The starting design is a nanobody aimed at an adenylyltransferase/cytidyltransferase family protein from Myroides.

Target: MKTGITFIAFDHLHAGYISMLEEAKSQCDYLIVGLQTNPNNKKDYKVLTPKSLVERYIQLNACKYVDEIVPYITDQDLEDIMCSFNIDVRIIGEEYKGKNFTAKSYCLKKGIEIYYNKR

Starting nanobody: QVQLVESGGGLVQVGGSLRLSCVVSGSNVTFSTWGWYRQAPGKRREMVADINFLGLTNYAGSVKGRFTISRDNAKKTSYLQMNNVKPEDTGVYYCRLKLGGDYWGQGTQVTVSS

Structure prediction before any mutation:
């Protein structure tokens, strides 16, 4: 089973995000999605509101391309998530080609494939 | 190897309370999602409750306000507190751990008697 992971922050799950998730799912058999609970700010465990998080979680959970959702708050949470699962491919937007991003060095160290999502 | 063991099932009177436990061995559960499911004879297995690593919960409508799911990462345990039980709560209760895939317990029988 090839396990992929991608991390997203969104207000509403519009068609553009669904297309990105479809492409991410095409790279693996099981897609884990890290859902950032507060994309703008705080480096602690607080969420903006339970309703806003719950609404975004429900939208994402309804997407047929998503097999597992793990909410996270901080960059450290993201790194901890990468270490806690047996990940075969990290999917990230192509705007990060040639740039640093959270847990990139972990992916390189462990031989995790990095797929740059084009759509 | 990940193993899930449920306990706390048994006979309970209508209106009574029961607490189910699910203990995990063989893995770190920090970023997991715990779920409790149930199945009555001749019926589909149905979701009862789940809780993610941030403590966000979801409940089936039939158990809202009566059942409470919780988790204790230090003990690698999830609990389902069942209050004000009804005859329709009778069934086998299964613990589910979602952690890069699905892991299921063997189930524990809950029987609600009048």
């Amino acid at each position: 089973m090839k396990t992929g992971i991608t991390f997203i922050a969104f207000d509403h799950l519009h068609a553009g995000y669904i297309s990105m998730l479809e492409e991410a799912k095409s790279q693996c058999d099981y897609l884990i999605v890290g859902l950032q609970t507060n994309p703008n700010n705080k480096k602690d465990y607080k969420v903006l509101t339970p309703k806003s998080l719950v609404e975004r979680y429900i939208q994402l959970n309804a997407c047929k391309y998503v097999d597992e959702i793990v909410p996270y708050i901080t960059d450290q949470d993201l790194e901890d998530i990468m270490c806690s699962f047996n990940i075969d491919v990290r999917i990230i937007g192509e705007e990060y080609k040639g740039k640093n991003f959270t847990a990139k060095s972990y992916c390189l160290k462990k031989g995790i494939e990095i797929y740059y999502n084009k759509r | 190897q990940v193993q899930l063991v449920e306990s706390g099932g048994g006979l309970v009177q209508v209106g009574g309370s029961l607490r189910l436990s699910c203990v995990v061995s063989g893995s770190n559960v920090t970023f997991s999602t715990w779920g409790w499911y149930r199945q009555a004879p001749g019926k589909r297995r149905e979701m009862v409750a789940d809780i993610n690593f941030l403590g966000l919960t979801n409940y089936a409508g039939s158990v809202k306000g009566r059942f409470t799911i919780s988790r204790d990462n230090a003990k690698k345990t999830s609990y389902l507190q069942m209050n004000n039980v009804k005859p329709e709560d009778t069934g086998v209760y299964y613990c589910r751990l979602k952690l890069g895939g699905d892991y299921w317990g063997q189930g524990t029988q809950v029987t609600v008697s009048s």

Every structure and binding outcome here is computed, and none is measured. Residues are numbered sequentially along each chain, not by an antibody scheme.

The nanobody sits against a target strand and a neighbouring helix. In CDR1, F31 packs on the strand's V70 and the helix's D80 and I81, while F53 in CDR2 lies on the target's V70 and P71. In CDR3, L99 rests on the target's F85, K98 hydrogen-bonds to its D67 backbone and leans on its E68, and the backbones of G100 and G101 also bond to E68. Each round edits the parent, the best design so far.

Round 1. What happens with F31->K, F53->W and G55->L together? The phenylalanines flank the target's V70, while G55 in CDR2 has no stable contact.

Prediction: The combination is very harmful, leaving no reliable pose. Putting a charged lysine on a largely nonpolar patch may be costly, but the three edits cannot be judged separately.

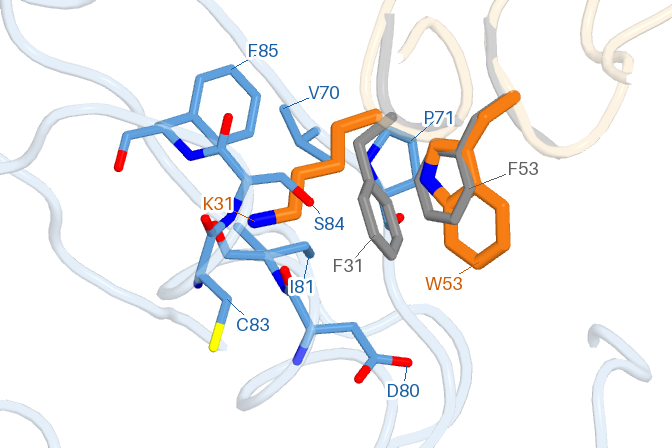
F31->K and F53->W near the target's V70, P71 and I81, with the variant laid onto the parent's pose; old side chains are gray, new ones orange and target residues blue. Only one of the repeated predictions is pictured each time, with dashes for its possible hydrogen bonds; the text follows the consensus of the predictions, so the two can differ.

Round 2. The backbone of G101 in CDR3 hydrogen-bonds to the target's E68. How does G101->R fare?

Prediction: It ranks far worse, and the nanobody cannot be placed with confidence. Arginine could in principle pair with glutamate, but the loop probably needs glycine's small size or flexibility here.

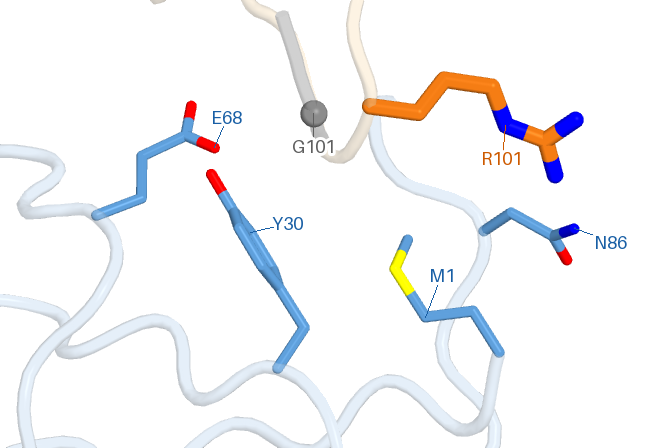
G101->R with the target's M1, Y30, E68 and N86.

Round 3. What comes of F31->V, S32->L and L99->F? F31 covers the target's V70, D80 and I81, its CDR1 neighbour S32 makes no lasting contact, and L99 meets the target's F85.

Prediction: The set is helpful and becomes the parent. The pose shifts: V31 lies on the target's P71, L32 still lacks a stable contact, and F99 packs on the target's S84 and F85 while its backbone bonds to E68. G101 gains a backbone bond to the target's Y30, and K98 loses its bond to D67. Aromatic packing against F85 is a plausible benefit, though this round cannot single it out.

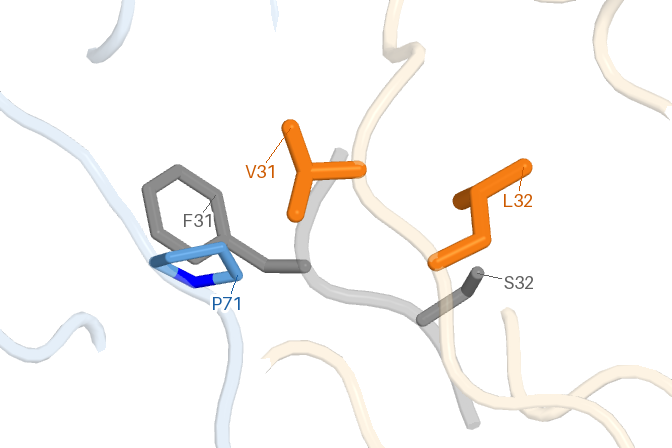
F31->V and S32->L with the target's P71, the old binder laid onto the new pose.

Round 4. F99 now lies against the target's S84 and F85. What does F99->E do?

Prediction: The design ranks much worse, with no dependable pose. Glutamate removes the ring and brings a negative charge close to the target's nonpolar F85 and acidic E68, both likely poor partners.

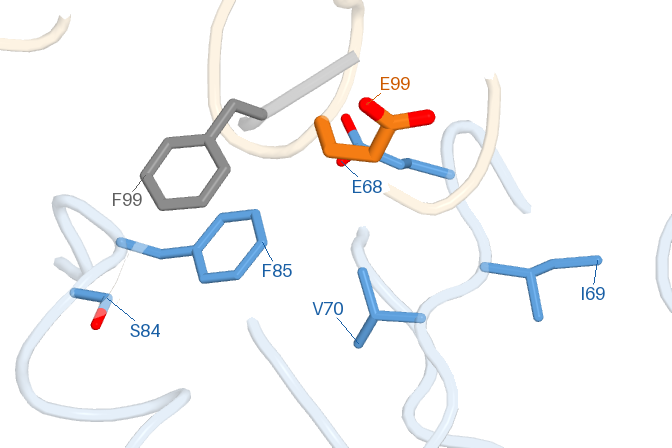
F99->E near the target's E68, V70 and F85, with the variant laid onto the parent's pose.

Round 5. S27 in CDR1 only grazes the target's S84. What is the effect of S27->H?

Prediction: It is strongly harmful, and no convincing complex forms. Histidine may crowd the helix or disturb CDR1, but so light a contact does not explain the size of the loss.

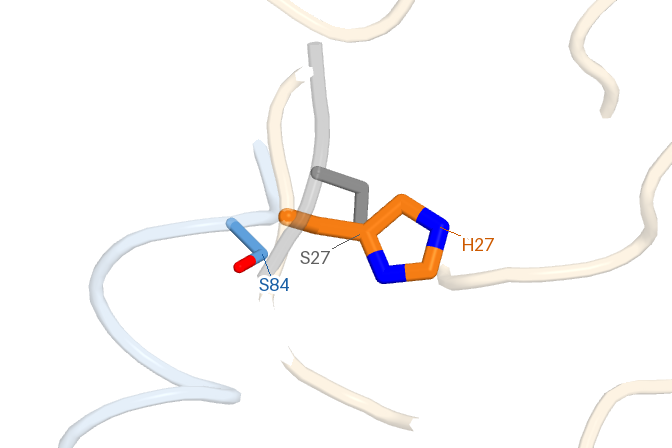
S27->H beside the target's S84.

Round 6. F53 at this point packs on the target's Y57, I69, V70 and P71. How does F53->W do by itself?

Prediction: It ranks better and is carried forward. W53 keeps that packing and adds a hydrogen bond to the target's I69 backbone. Tryptophan probably suits the spot because it combines a broad ring with an NH donor, which phenylalanine lacks.

Elsewhere, the binder's V2 gains contact with F85, S27 bonds to S84 and N28 meets D80, while its N52, L54 and K98 lose packing on Y57, V54 and E68 respectively. Tryptophan alone therefore seems an unlikely cause of the loss in round 1.

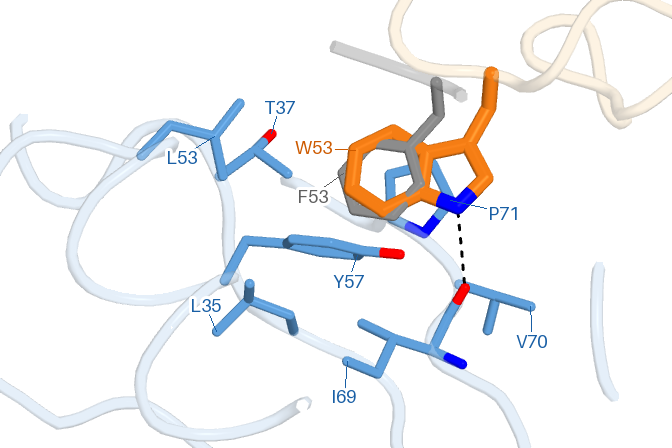
F53->W among the target's Y57, I69, V70 and P71.

Round 7. G100 in CDR3 reaches the target's E68 through a backbone hydrogen bond. Where does G100->I leave the design?

Prediction: It ranks far worse, without a trustworthy pose. A branched side chain takes up room and restricts the backbone, which may keep the loop from approaching E68.

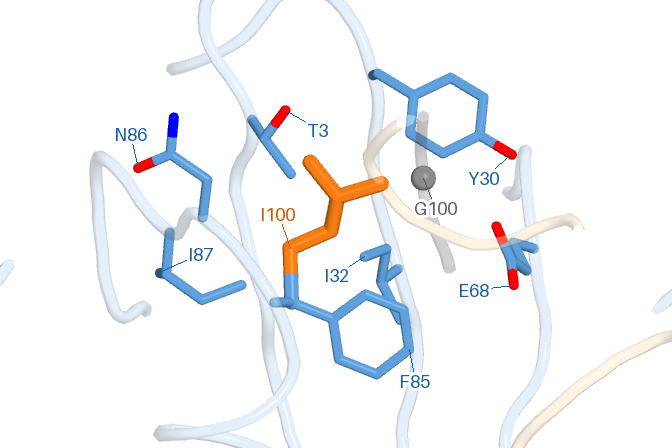
G100->I with the target's Y30, I32, E68 and F85.

Round 8. What follows from S27->T, G100->D and Y103->N? S27 bonds to the target's S84 and G100 to its E68, while Y103 in CDR3 packs on its F85 and bonds to its N86 backbone.

Prediction: Together they are very harmful, and the placement becomes uncertain. Aspartate may repel E68, and asparagine cannot reproduce tyrosine's ring packing, but the share of each edit is unknown.

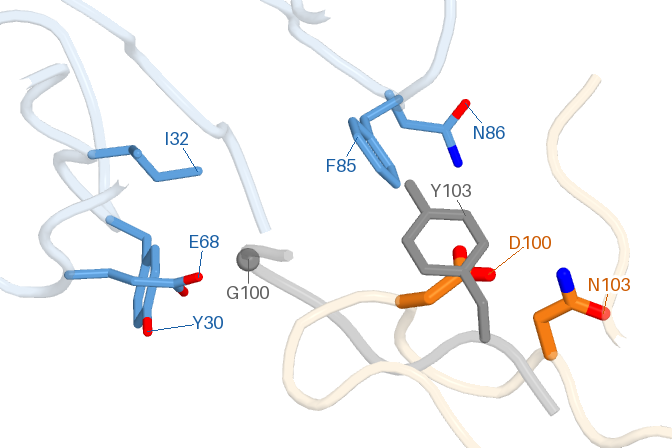
G100->D and Y103->N near the target's E68, F85 and N86, with the variant laid onto the parent's pose.

Round 9. What about Y103->E alone, replacing the tyrosine that touches the target's F85 and N86?

Prediction: This ranks much worse and yields no reliable pose. In this parent, tyrosine appears to supply both a ring for F85 and a hydroxyl for the N86 backbone, a pairing glutamate cannot offer.

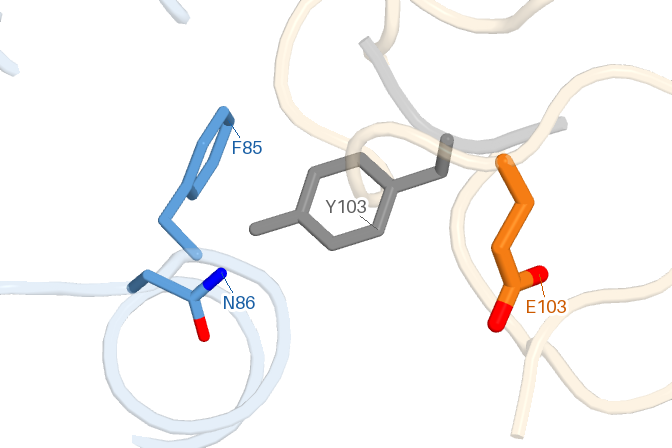
Y103->E beside the target's F85 and N86.

Round 10. In the current parent, F99 sits among the target's I32, V70, I81 and F85. How does F99->V compare?

Prediction: The edit is severely harmful, with no well-defined complex. Valine is nonpolar but probably too short to span this hydrophobic cluster.

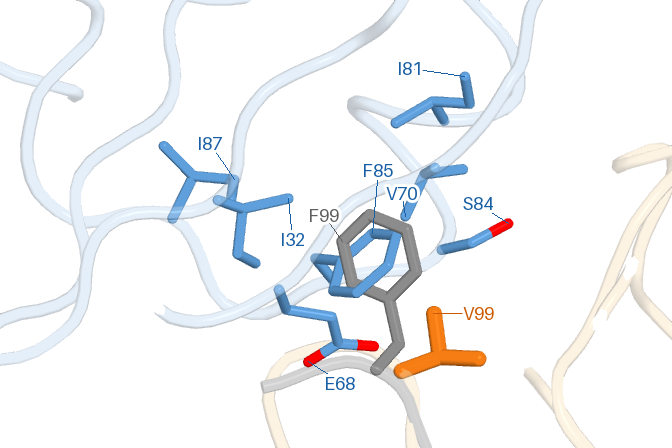
F99->V among the target's I32, V70, I81 and F85.

Round 11. What if F99->V comes with N28->Y and L32->I in CDR1? Besides F99's hydrophobic contacts, the binder's N28 rests on the target's D80 and its L32 brushes F85.

Prediction: The trio ranks far worse, again with no credible pose. Valine at 99 was enough for a large loss by itself, so this shows only that the CDR1 edits do not rescue it.

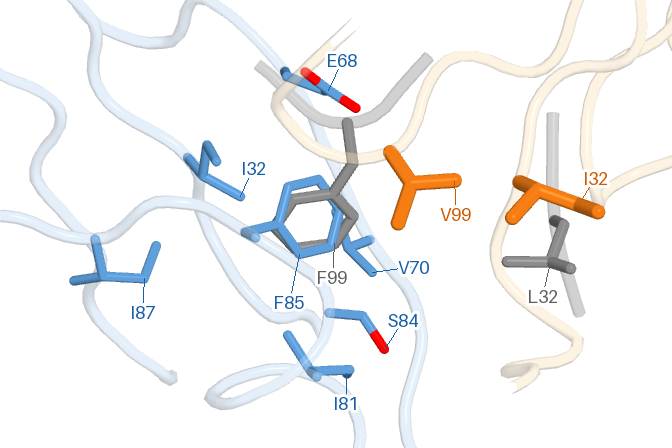
F99->V and the binder's L32->I, with the target's I32, V70, I81 and F85.

Round 12. How do F99->V, G100->P and Y103->W fare, all in CDR3? F99 occupies the target's hydrophobic cluster, G100 bonds to its E68, and Y103 touches its F85 and N86.

Prediction: They are very harmful, although a shifted pose does form. V99 keeps only F85, P100 packs on the target's T3, Y30 and I32, and W103 just skims S84. The binder's L32 picks up F85, and its N52 and L56 reach Y57, but V2 leaves F85 and N28 and V29 leave D80. Proline has no backbone NH to donate to E68, and the new packing apparently cannot offset the combined losses.

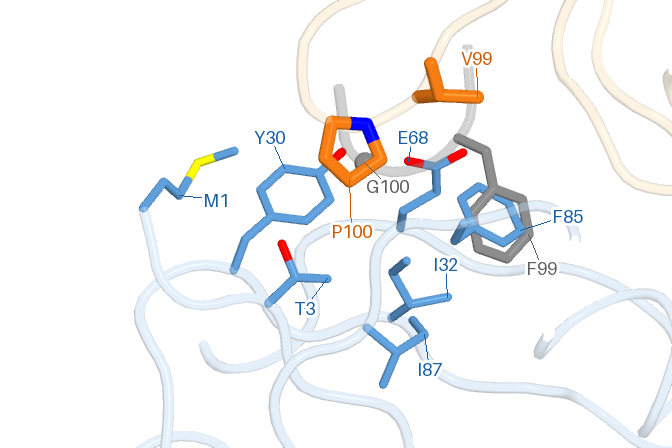
F99->V and G100->P with the target's T3, Y30, I32, E68 and F85.

Round 13. What do G26->T, S27->R and V31->L do in CDR1? G26 lightly touches the target's S84, S27 hydrogen-bonds to it, and V31 lies on the target's P71.

Prediction: The variant ranks much worse. R27 forms a salt bridge with the target's D80, but T26 has no stable contact and L31 hardly reaches P71. The binder's V2 gains a backbone bond to S84 and its L32 packs on V70 and F85, while W53 slips off V70. These mixed changes do not clearly explain the drop, but a new salt bridge is evidently no guarantee of a better prediction.

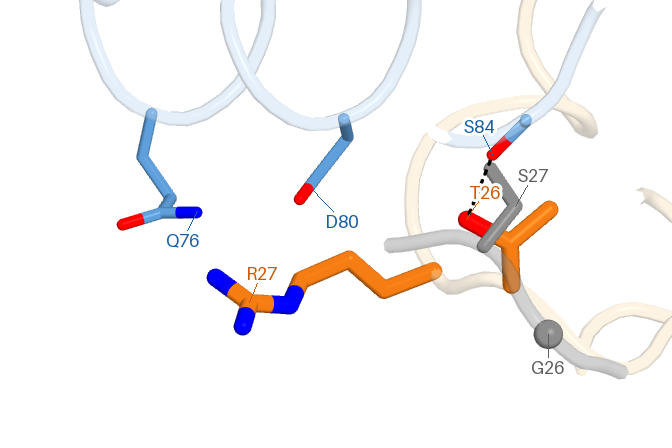
S27->R and G26->T with the target's Q76, D80 and S84, the old binder laid onto the new pose.

Round 14. F99->L restores the starting residue at the position facing the target's I32, V70, I81 and F85. What is the result?

Prediction: The reversal is strongly harmful. L99 retains only F85, and the neighbouring K98 trades its hydrogen bond to the target's Y30 and salt bridge with E68 for simple packing on E68. This isolates the value of F99 in this parent, and suggests that the ring's size and shape matter beyond hydrophobicity alone.

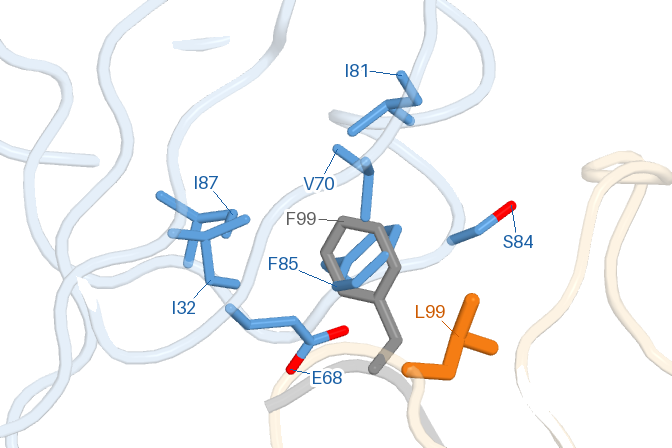
F99->L among the target's I32, V70, I81 and F85.

Round 15. How does the design respond to S27->T, F99->T and G100->Y? The old residues engage the target's S84, hydrophobic cluster and E68 respectively.

Prediction: It ranks far worse, and no pose is convincing. Each edit falls at a position already shown to be sensitive, and a ring at 100 does not appear to stand in for the one removed from 99.

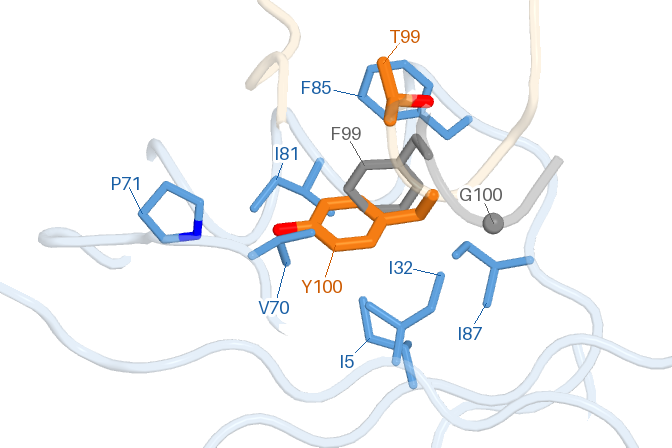
G100->Y and F99->T near the target's I32, V70, I81 and F85, with the variant laid onto the parent's pose.

Round 16. What happens with V29->I, V31->R and W34->I in CDR1? V29 packs on the target's D80, I81 and F85, V31 on its P71, and W34 has no lasting contact.

Prediction: The set is helpful and becomes the parent. In a shifted pose, R31 packs on the target's P71 and I81, hydrogen-bonds to the P71 backbone and forms a salt bridge with D77. Neither I29 nor I34 holds a stable contact. The binder's N52 now bonds to and packs on Y57, and L56 meets V54, while V2, S27 and N28 lose their hold on F85, S84 and D80.

Arginine plausibly fits because its long stem covers nonpolar surface while its charged tip reaches polar partners. It was not tested alone, however, and the lysine of round 1 came with a different parent and different companion edits.

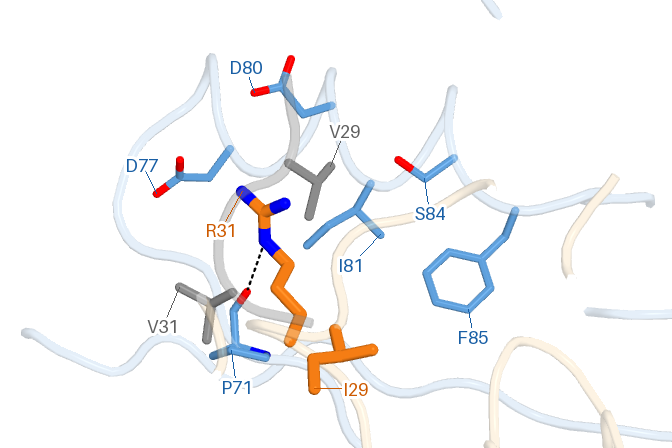
V31->R and V29->I with the target's P71, D77, D80 and I81.

Round 17. What comes of T33->N, L56->F and K98->T? T33 in CDR1 grazes the target's Y57, L56 in CDR2 packs on its V54, and K98 bonds to its D67 backbone and leans on E68.

Prediction: The combination is very harmful and leaves no dependable pose. Threonine likely lacks lysine's reach toward this acidic stretch, and phenylalanine may crowd V54, but neither effect is isolated.

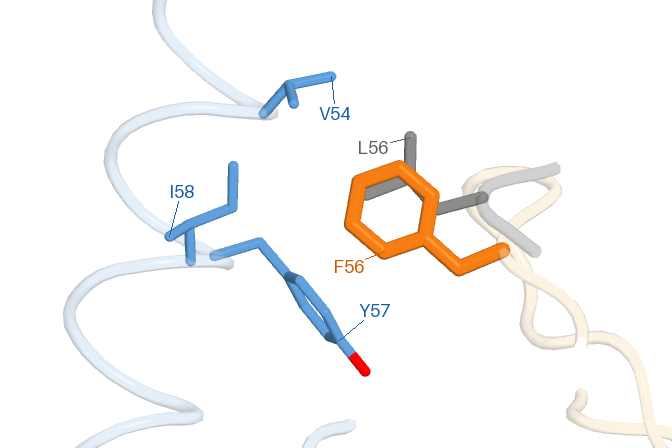
L56->F with the target's V54, Y57 and I58.

The best design overall comes from round 16 and carries V29->I, F31->R, S32->L, W34->I, F53->W and L99->F. It ranks far better than the start, and its interface is predicted with confidence.

Final nanobody: QVQLVESGGGLVQVGGSLRLSCVVSGSNITRLTIGWYRQAPGKRREMVADINWLGLTNYAGSVKGRFTISRDNAKKTSYLQMNNVKPEDTGVYYCRLKFGGDYWGQGTQVTVSS

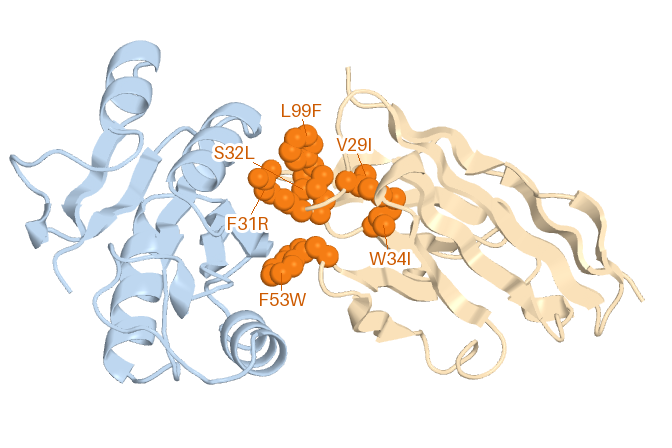
The whole final complex, with the target pale blue, the binder pale orange and side chains that differ from the start as orange spheres.

The predictions favor a binder that grips the target's strand from E68 to P71 and the surfaces on either side. The best-supported choices are tryptophan at binder position 53, covering Y57, I69, V70 and P71 and bonding to the I69 backbone, and phenylalanine at 99, against F85. Arginine at 31, reaching P71, I81 and D77, is favored as part of a group of edits. The binder's N52, L54 and L56 cover the helix bearing V54 and Y57, and K98 meets D67 and E68, though none of these was tested singly.

The predictions also favor keeping glycine at 100 and 101, where the loop runs close to E68, along with serine at 27 and tyrosine at 103, at least in the parents where those were edited. They disfavor smaller or charged residues at 99, bulk in place of those glycines, and acidic side chains facing F85.